# Reading an antibody interface on an Lrp/AsnC regulator

The target is an Lrp/AsnC family transcriptional regulator from a Chloroflexota bacterium, possibly just one domain of the protein.

Target sequence: MCWLEGVGRGRKVHMRAYVLVGTQGDARQVVQKIRALKGVKEADAVWGPSDVIALVEVDSWQELSDLVAGHMRAIAGVTSTDTRIVL

The binder is an antibody Fv, starting from: VH: QVQLVQSGAEVKKPGASVKVSCKASGYTFTDYDMHWVRQAPGQGLEYMGWINPYNGNTNYAQKFQGRVTMTRDTSISTVYMEVRRLRSDDTAVYYCATEYDETHVWGQGTLVTVSS VL: DIVMTQSPSSLSASVGDRVTITCRASQNINKYLHWYQHEPGKAPKLLIYAATTLQGGVTSRFSGSGSGTDFTLTISTLQPEDFATYYCLQDLLKPWTFGGGTKVDIK

Co-folded model of the target and the binder:
């Protein structure tokens, strides 16, 4: 029984993505909250069409979806996200 | 084989400072945040803060803001945690822990005793 | 900060009893909830990670369930060595936050 769980754990899918984040209000507060999320390697406020760019590293598509759609978008001040997966 | 090894126990007087080291091995040091947690005798686990070893950014729990400094030396894969202006209620075992993978790896703990 | 509300704060149970400990998160933390067993003077011992996954080397008497905001640790058949304090920990959002702990005393 338990050995099947070990098979699933033996391989990690290391995924990197840039998430372009639109914000309303203080982008620096949003940046700090994004940096505090598990899976976020960097986040910076930037000039340009997006207000924040985040670099994320996660181990699955589900984890990426949870991070961006579930948690990042829930941050007060986040109005949009656009995820660009690194090839 | 991921391992965190902390510096040895310390005895300090009130008002002094202590600096505890935590050396990481078995993984890419800069990929995962390093956290510090302590436990005073008879108390629960108390979170102190974290450092991002990639860029050196830190965040301290409000209770420790102004008294704690965390730094890292990426050349030796080591994080340092310093508590200043020690008082008797800082007597605790101090742990480093990494967010490696979906699990956590903990250092062995460093007893810091603050006594007159 | 994400507040973790753990209950009960303590309990007494007999060897062989089924023990249930709960944690509730103040916001959705998906699967980012971990259960620790802690004995004073030792490093916390991870029992369950990602809400439901048994850590290697941990007895199958321990199980975890839940996702989102409501989580449960179950000890199916309490043994004398299970006398300890148990903590939930969320690591979705820094700072890490712990539940208040549950001290399990053998009756």
């Amino acid at each position: 029984m338990c050995w099947l769980e070990g098979v699933g754990r033996g391989r990690k899918v290391h995924m990197r993505a840039y998430v372009l984040v639109g914000t309303q209000g203080d982008a620096r507060q949003v940046v700090q909250k994004i940096r505090a999320l598990k899976g976020v390697k960097e986040a910076d406020a930037v000039w340009g069409p997006s207000d924040v760019i985040a670099l994320v590293e996660v181990d699955s598509w589900q984890e990426l979806s949870d991070l961006v759609a579930g948690h990042m978008r829930a941050i007060a001040g986040v109005t949009s996200t656009d995820t660009r997966i690194v090839l | 084989q991921v391992q965190l090894v902390q510096s040895g126990a310390e005895v300090k007087k009130p008002g002094a400072s202590v600096k505890v080291s935590c050396k990481a091995s078995g993984y890419t040091f800069t990929d995962y945040d390093m956290h510090w947690v302590r436990q005073a005798p008879g108390q629960g686990l108390e979170y102190m803060g974290w450092i991002n070893p990639y860029n050196g950014n830190t965040n301290y729990a409000q209770k420790f803001q102004g008294r704690v400094t965390m730094t890292r030396d990426t050349s030796i894969s080591t994080v340092y945690m310093e508590v200043r202006r020690l008082r008797s209620d800082d007597t605790a075992v101090y742990y480093c822990a990494t967010e490696y993978d979906e699990t956590h790896v903990w250092g062995q703990g460093t007893l810091v005793t603050v006594s007159s | 900060d994400i507040v973790m509300t753990q209950s009960p704060s303590s309990l007494s149970a007999s060897v062989g009893d089924r023990v249930t400990i709960t944690c509730r998160a103040s916001q959705n933390i998906n699967k980012y909830l971990h259960w620790y067993q802690h004995e004073p003077g030792k490093a916390p011992k991870l029992l369950i990670y990602a809400a439901t996954t048994l850590q290697g080397g941990v007895t199958s008497r321990f199980s975890g369930s839940g996702s989102g905001t409501d989580f449960t640790l179950t000890i199916s058949t309490l043994q004398p060595e299970d006398f300890a304090t148990y903590y939930c920990l969320q690591d979705l959002l820094k700072p890490w936050t712990f539940g208040g702990g549950t001290k399990v005393d053998i009756k």

The target's site combines helical residues (Gln32, Arg35, Ala36, Glu63, Asp66, Leu67, His71), strand residues (Lys41, Glu42) and loop residues (Leu37, Lys38). Numbering is sequential along each chain, with no antibody scheme applied. Binder residues are marked VH or VL; unmarked residues are the target's.

All structures and outcomes here are computed, and none is measured.

Initially, CDR-L3 runs along Ala36, Leu37 and Lys38, CDR-L1 reaches Asp66 and His71, and VH meets Lys12, Lys41 and Glu42. Each round is compared with the parent, the best design so far.

## 1. CDR-H3

What happens with VH Glu99→Ile?

Prediction: The variant scores far below the parent. The glutamate only grazes Lys38, yet with isoleucine the model cannot place the antibody reliably. So faint a contact hardly explains this; the acid may support the loop's shape or the charge balance near the lysine.

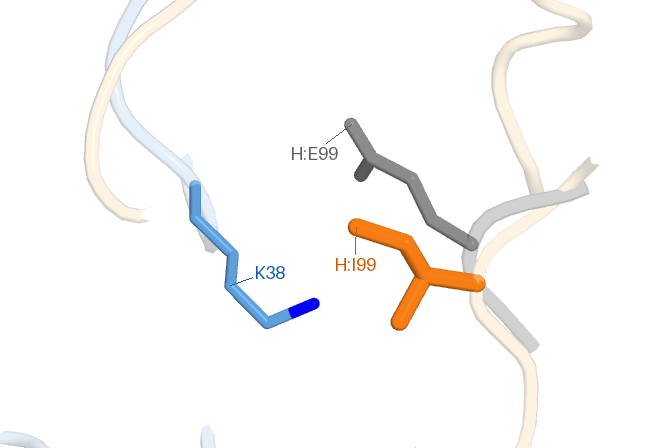
VH Glu99→Ile laid onto the parent's pose near Lys38, with the old side chain gray, the new one orange and target residues blue. Each close-up shows one of several predicted models, with close polar atoms joined by dashes; some don't hold up in repeat predictions, and the text doesn't count them.

## 2. CDR-L2 and CDR-L3

How does VL Leu54→Ile + VL Leu92→Glu fare?

Prediction: It scores far below the parent, with no dependable pose. VL Leu54 has no lasting target contact, whereas VL Leu92 shares a backbone hydrogen bond with Lys38 and rests against His71. That makes the glutamate the likelier cause, though the pair is not separated.

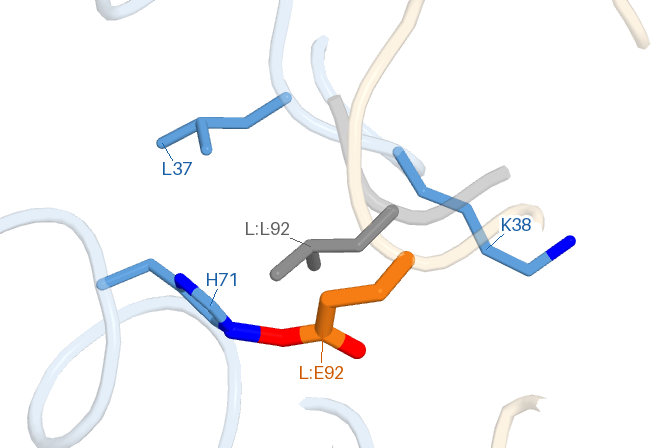
VL Leu92→Glu with Leu37, Lys38 and His71.

## 3. CDR-L1

What about VL Asn28→Phe + VL Tyr32→Gln?

Prediction: The pair lands far below the parent, and the docking becomes uncertain. VL Tyr32 lies against Lys38, while VL Asn28 just brushes His71. Removing the ring beside the lysine could matter, as could adding one at the interface's edge.

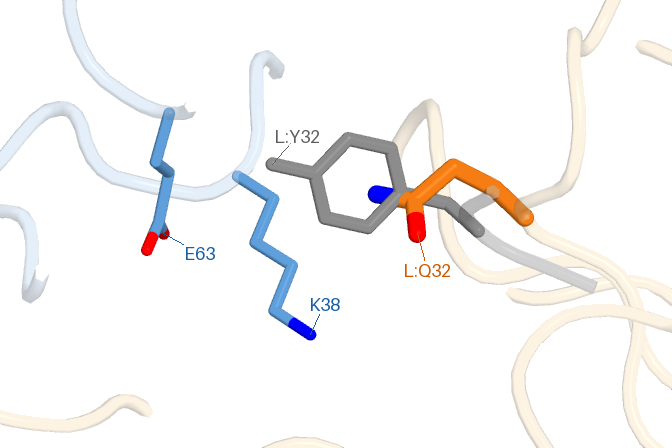
VL Tyr32→Gln with Lys38 and Glu63.

## 4. CDR-H1, CDR-L1 and CDR-L3

What follows from VH Thr30→Glu + VL Ile29→Val + VL Tyr32→Phe + VL Asp91→Asn?

Prediction: This scores below the parent, without a reliable pose. In the parent, VH Thr30 hydrogen-bonds to Lys41 through its backbone, VL Ile29 makes no steady contact, and VL Tyr32 and VL Asp91 both lie against Lys38. Asparagine cannot reproduce the aspartate's salt bridge to that lysine, a plausible cost, but one among four changes.

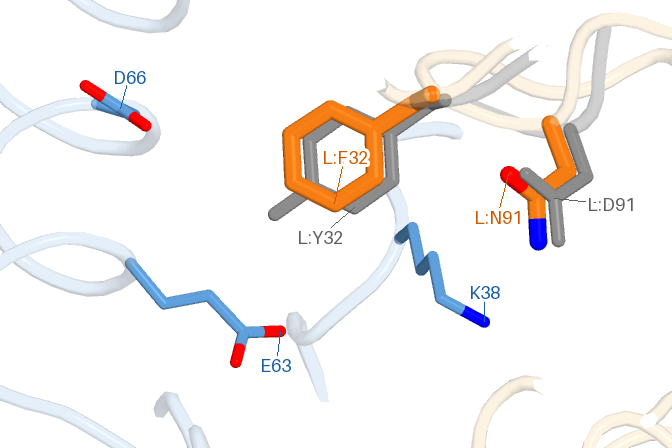
VL Tyr32→Phe + VL Asp91→Asn laid onto the parent's pose, with Lys38, Glu63 and Asp66.

## 5. CDR-L3

What does VL Lys94→Gln do on its own?

Prediction: The score falls far below the parent's, and no trustworthy pose remains. VL Lys94 sits against Ala36 and forms a backbone hydrogen bond with it. Glutamine could in principle make the same bond, so these contacts leave the size of the loss unexplained.

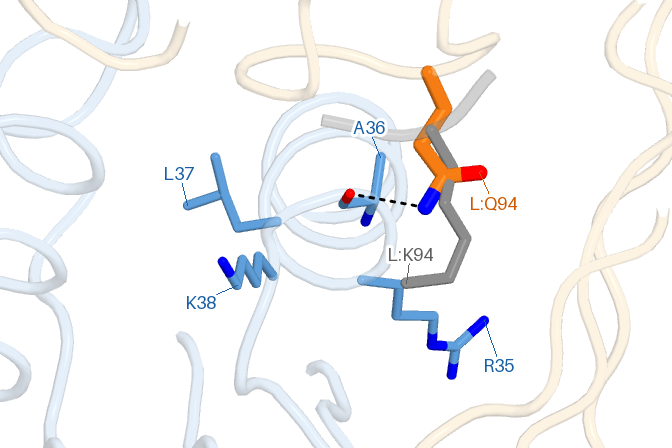
VL Lys94→Gln with Arg35, Ala36, Leu37 and Lys38.

## 6. CDR-H2 and CDR-L3

Where does VH Asn57→Ser + VL Leu92→Arg land?

Prediction: It scores above the parent, and both substitutions are carried forward. VL Arg92 keeps the backbone pairing with Lys38 and the packing against His71, and adds another hydrogen bond to the Lys38 backbone. Arginine suits such a spot, offering a long stem for packing and a tip rich in hydrogen-bond donors.

VH Ser57 gives up a faint contact with Arg35. Elsewhere, VH Thr30 loses its bond to Lys41, and VH Asp31 no longer sits near the like-charged Glu57. The arginine probably drives the gain, although this round does not isolate it.

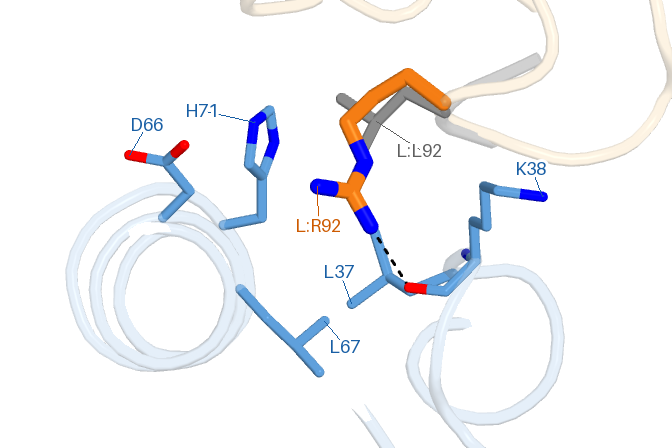
VL Leu92→Arg with Leu37, Lys38, Asp66, Leu67 and His71.

## 7. CDR-L1

How does VL Asn28→His compare?

Prediction: It comes in far below the parent. Both side chains merely skim His71, and the differences appear elsewhere. VL Lys31 loses a salt bridge with Glu63, and VH Asp31 again approaches Glu57, while hydrogen bonds form from VH Asn52 to the Lys41 backbone and from VL Asn30 to Asp66. The effect seems indirect, and the new bonds do not rescue it.

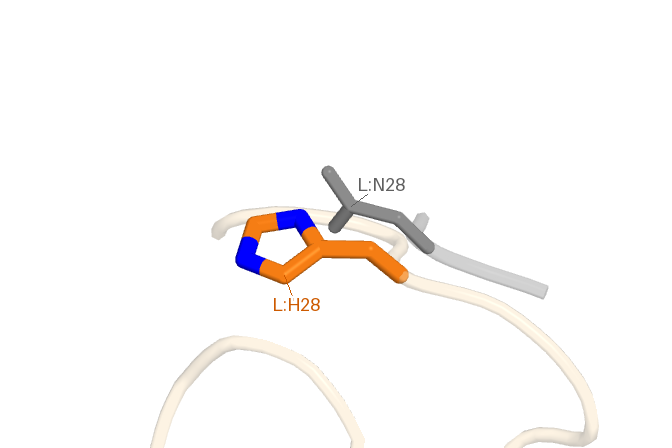
VL Asn28→His, with no target residue near enough to draw.

## 8. CDR-L1

What comes of VL Asn30→Asp?

Prediction: This variant scores above the parent and replaces it. Like the asparagine, VL Asp30 lies against Asp66 and hydrogen-bonds to His71, but it now packs against the histidine too. A carboxylate is a good acceptor for an imidazole hydrogen bond, which may outweigh having the negative Asp66 so close.

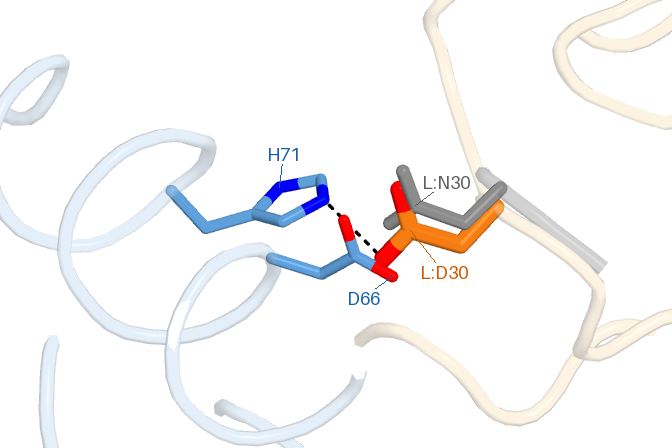
VL Asn30→Asp with Asp66 and His71.

## 9. CDR-H3 and CDR-L3

What is the effect of VH Glu102→Asp + VL Arg92→Leu + VL Leu93→Glu + VL Lys94→Tyr?

Prediction: The combination scores far below the parent and has no convincing pose. VH Glu102 forms a salt bridge with Lys12 in the parent, and the three VL residues line Ala36, Leu37 and Lys38. Leucine cannot supply the arginine's extra hydrogen bond, and tyrosine brings bulk beside Ala36, but the blame cannot be assigned.

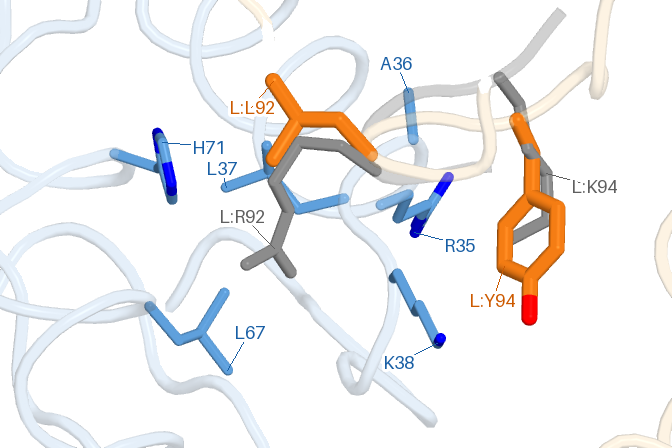
VL Arg92→Leu + VL Lys94→Tyr with Arg35, Ala36, Leu37, Lys38, Leu67 and His71.

## 10. Loops of both chains

And VH Tyr54→Arg + VH Glu102→Asp + VL Tyr32→Asp + VL Leu93→Glu?

Prediction: These four together score above the parent and are all kept. VL Asp32 still lies against Lys38 and adds a salt bridge. VH Asp102 trades Lys12 for Lys38, while remaining near the like-charged Glu63. With VL Asp91, they surround the lysine with acids, a likely source of the gain.

VL Glu93 keeps contact with Leu37 but not Ala36, and VL Lys31 loses its bridge to Glu63. VH Arg54 only grazes Glu42, as the tyrosine does by this stage. The two substitutions shared with round 9 are evidently tolerable here, pointing suspicion there toward VL positions 92 and 94.

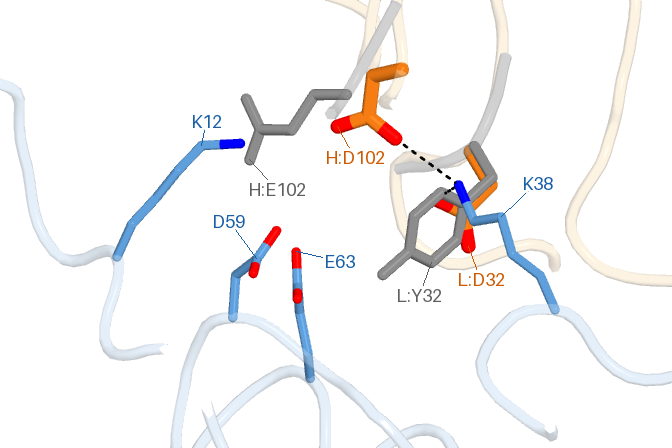
VH Glu102→Asp + VL Tyr32→Asp with Lys12, Lys38, Asp59 and Glu63.

## 11. CDR-L1 and CDR-L3

How does the model treat VL Asn28→Tyr + VL Arg92→Tyr?

Prediction: The variant ends up far below the parent. VL Tyr28 loses the light touch on His71. VL Tyr92 packs against Leu37 and His71 and retains the backbone pairing with Lys38, but lacks the extra hydrogen bond.

The antibody shifts: VH gains contacts with His14, Lys41 and Asp59, while VL Asp30, VL Asp32 and VL Glu93 lose their packing against Asp66, Lys38 and Leu37, respectively. The new VH contacts apparently cannot make up for a looser VL fit.

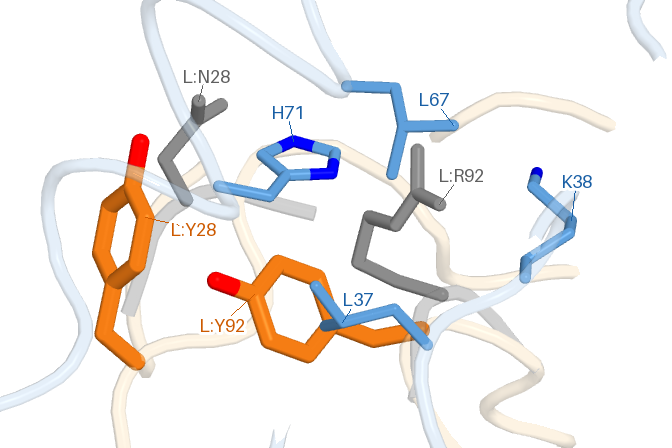
VL Arg92→Tyr + VL Asn28→Tyr with Leu37, Lys38, Leu67 and His71.

## 12. CDR-H1, CDR-H2 and CDR-L3

What happens with VH Tyr32→Ile + VH Arg54→Ala + VL Arg92→Gly + VL Lys94→Arg?

Prediction: The design scores far below the parent, its placement unresolved. The original VH residues only skim Lys41 and Glu42, whereas the VL pair bonds to the backbones of Lys38 and Ala36. Glycine removes the side chain lying against His71 and may loosen CDR-L3, making it a reasonable suspect.

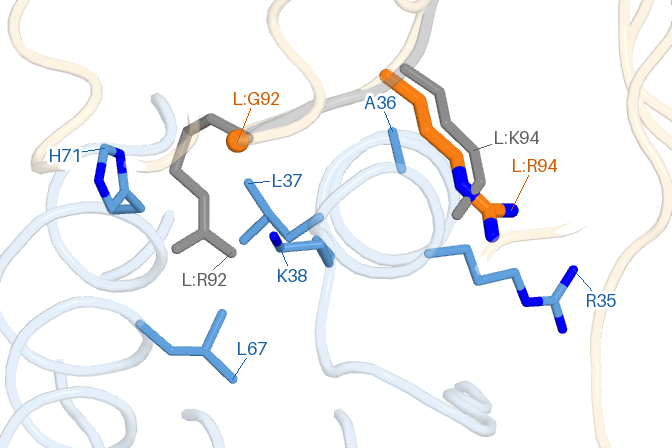
VL Arg92→Gly + VL Lys94→Arg laid onto the parent's pose, with Arg35, Ala36, Leu37, Lys38, Leu67 and His71.

## 13. CDR-H3 and CDR-L3

Where does VH Asp102→Gly + VL Arg92→Thr fall?

Prediction: Its score is far below the parent's. VL Thr92 keeps the backbone pairing and hydrogen-bonds to His71, but loses the packing there and the additional bond to Lys38. VH Gly102 gives up the salt bridge to Lys38, and VL Asp32 stops packing against that lysine. Together, these losses may leave it poorly held.

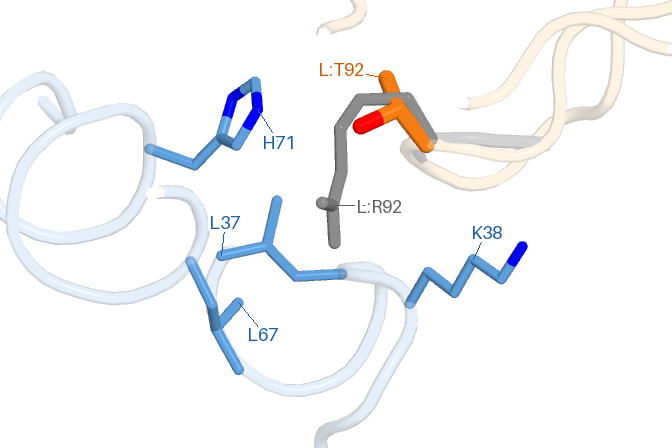
VL Arg92→Thr with Leu37, Lys38, Leu67 and His71.

## 14. CDR-H1 and CDR-H3

What about VH Tyr32→His + VH Asp102→Arg?

Prediction: It scores about level with the parent, which stays. VH His32 brushes Lys41 just as the tyrosine does. VH Arg102 exchanges the Lys38 salt bridge for one with Asp59 and ends the like-charge approach to Glu63. With partners of both signs nearby, this position seems able to use either charge.

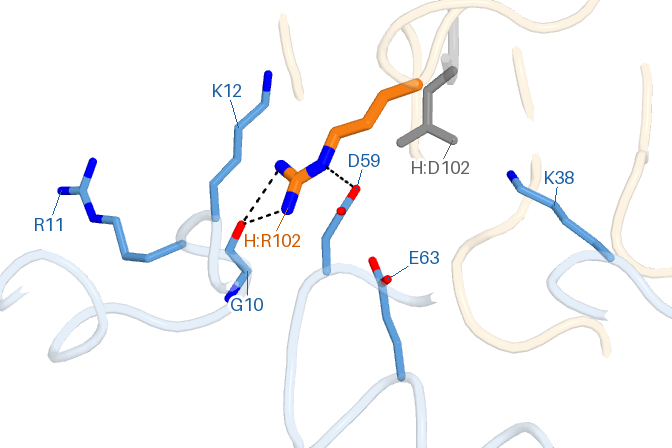
VH Asp102→Arg with Gly10, Arg11, Lys12, Lys38, Asp59 and Glu63.

## 15. CDR-L1 and CDR-L3

How does VL Asp32→Glu + VL Arg92→Phe + VL Glu93→Trp + VL Lys94→Trp fare?

Prediction: The result lies far below the parent, with no settled pose. The acid facing Lys38 grows longer, and three aromatic rings replace flexible, charged residues along Ala36, Leu37 and Lys38. Crowding could disrupt the backbone pairing, though the individual effects are unknown.

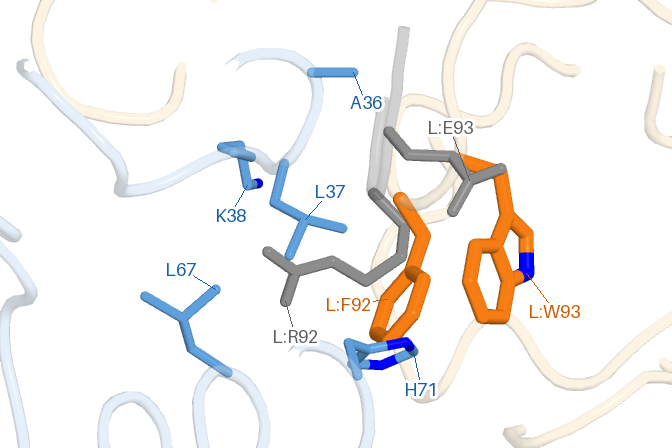
VL Arg92→Phe + VL Glu93→Trp laid onto the parent's pose, with Ala36, Leu37, Lys38, Leu67 and His71.

## 16. CDR-L1 and CDR-L3

What follows from VL Asn28→Ser + VL Lys94→Thr?

Prediction: The variant roughly ties the parent and is not carried forward. VL Ser28 still skims His71, and VL Thr94 keeps the backbone bond to Ala36 while losing the packing. Arg35 gains a salt bridge with VH Asp33 and packing with VH Trp50, perhaps offsetting the loss of the VH Asp102 bridge to Lys38. Despite round 5, lysine is therefore dispensable at VL position 94, at least in this setting.

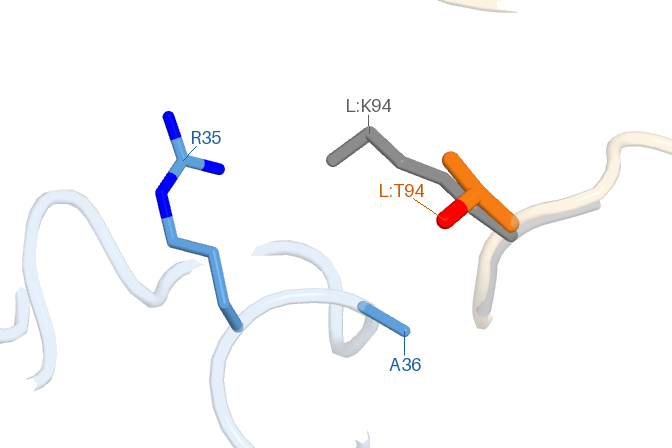
VL Lys94→Thr with Arg35 and Ala36.

## 17. CDR-H2, CDR-L1 and CDR-L3

What comes of VH Arg54→Glu + VL Asn28→Ser + VL Asp91→Glu + VL Arg92→Glu?

Prediction: This set scores far below the parent and cannot be docked with confidence. It puts an acid at a position that grazes Glu42, repeats the serine near His71, and lengthens an acid bridging to Lys38. VL Glu92 also cannot donate the arginine's extra hydrogen bond. Any of these could contribute, though the serine is tolerated in round 16.

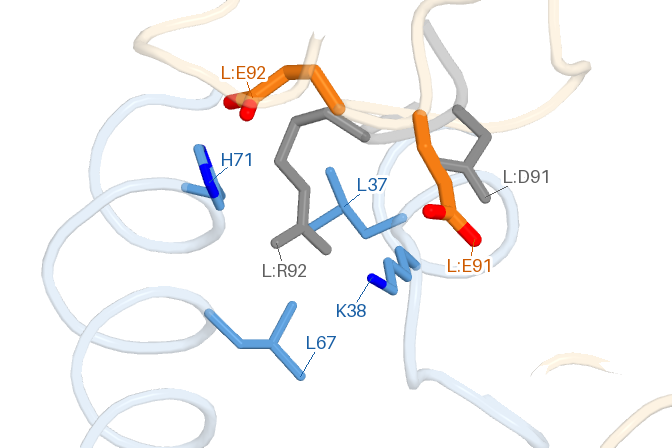
VL Arg92→Glu + VL Asp91→Glu with Leu37, Lys38, Leu67 and His71.

## 18. CDR-L3

What does VL Arg92→His do by itself?

Prediction: Histidine scores far below the parent. It preserves the backbone pairing with Lys38 and the packing against His71, but the additional bond to the Lys38 backbone disappears, and VL Asp30 no longer packs against Asp66 or His71. VH Asp33 gains a bridge to Arg35 and VH Asn52 a bond to Glu42, while VL Lys94 nears the like-charged Arg35. This single substitution shows that the arginine matters, probably through its reach and hydrogen bonding.

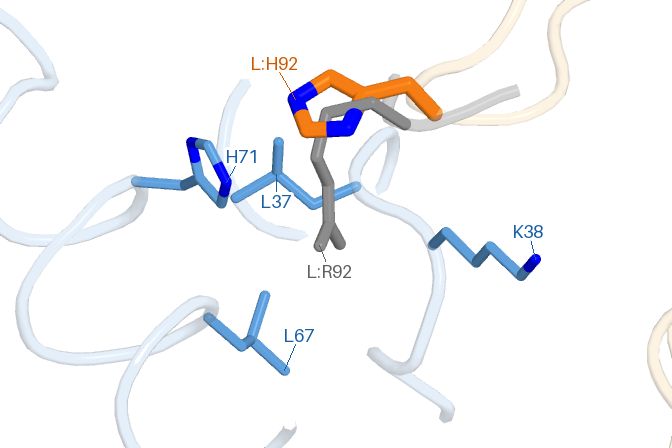
VL Arg92→His with Leu37, Lys38, Leu67 and His71.

## What this target wants

The best design is the one from round 10, which scores far above the start and has a confidently predicted interface.

Its sequence: VH: QVQLVQSGAEVKKPGASVKVSCKASGYTFTDYDMHWVRQAPGQGLEYMGWINPRNGSTNYAQKFQGRVTMTRDTSISTVYMEVRRLRSDDTAVYYCATEYDDTHVWGQGTLVTVSS VL: DIVMTQSPSSLSASVGDRVTITCRASQNIDKDLHWYQHEPGKAPKLLIYAATTLQGGVTSRFSGSGSGTDFTLTISTLQPEDFATYYCLQDREKPWTFGGGTKVDIK

It carries VH Tyr54→Arg + VH Asn57→Ser + VH Glu102→Asp, along with VL Asn30→Asp + VL Tyr32→Asp + VL Leu92→Arg + VL Leu93→Glu.

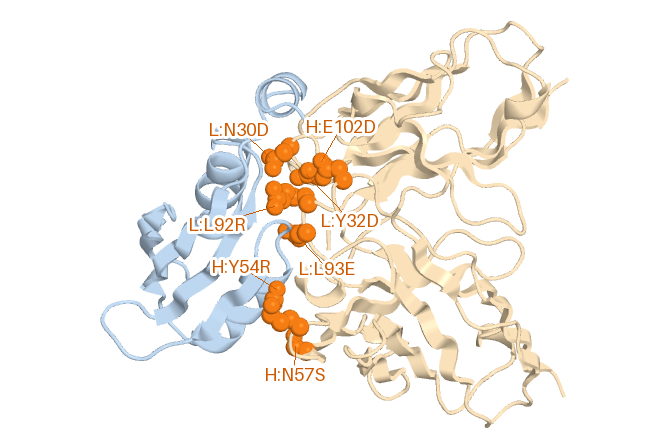
The final complex, with the target pale blue, the binder pale orange and side chains that differ from the start as orange spheres.

The predictions favor an interface centered on Lys38. VL Asp32, VL Asp91 and VH Asp102 meet its charge, although arginine at VH position 102 can find another partner. They favor VL Arg92 to bond with the lysine's backbone and lie against His71, and VL Asp30 to engage that histidine from CDR-L1.

VL Glu93 covers Leu37, and VL position 94 pairs with the Ala36 backbone, where lysine or, in one combination, threonine serves. VH Asp31 adds a backbone bond to Lys41.

The predictions argue against replacing VL Arg92, against VH Glu99→Ile and VL Lys94→Gln, and against rings at VL position 28, where small polar residues fare best. Aromatic bulk along CDR-L3 also scores poorly, though only in combinations. Above all, they favor preserving the fit of VL around Lys38 and His71 over collecting new contacts elsewhere.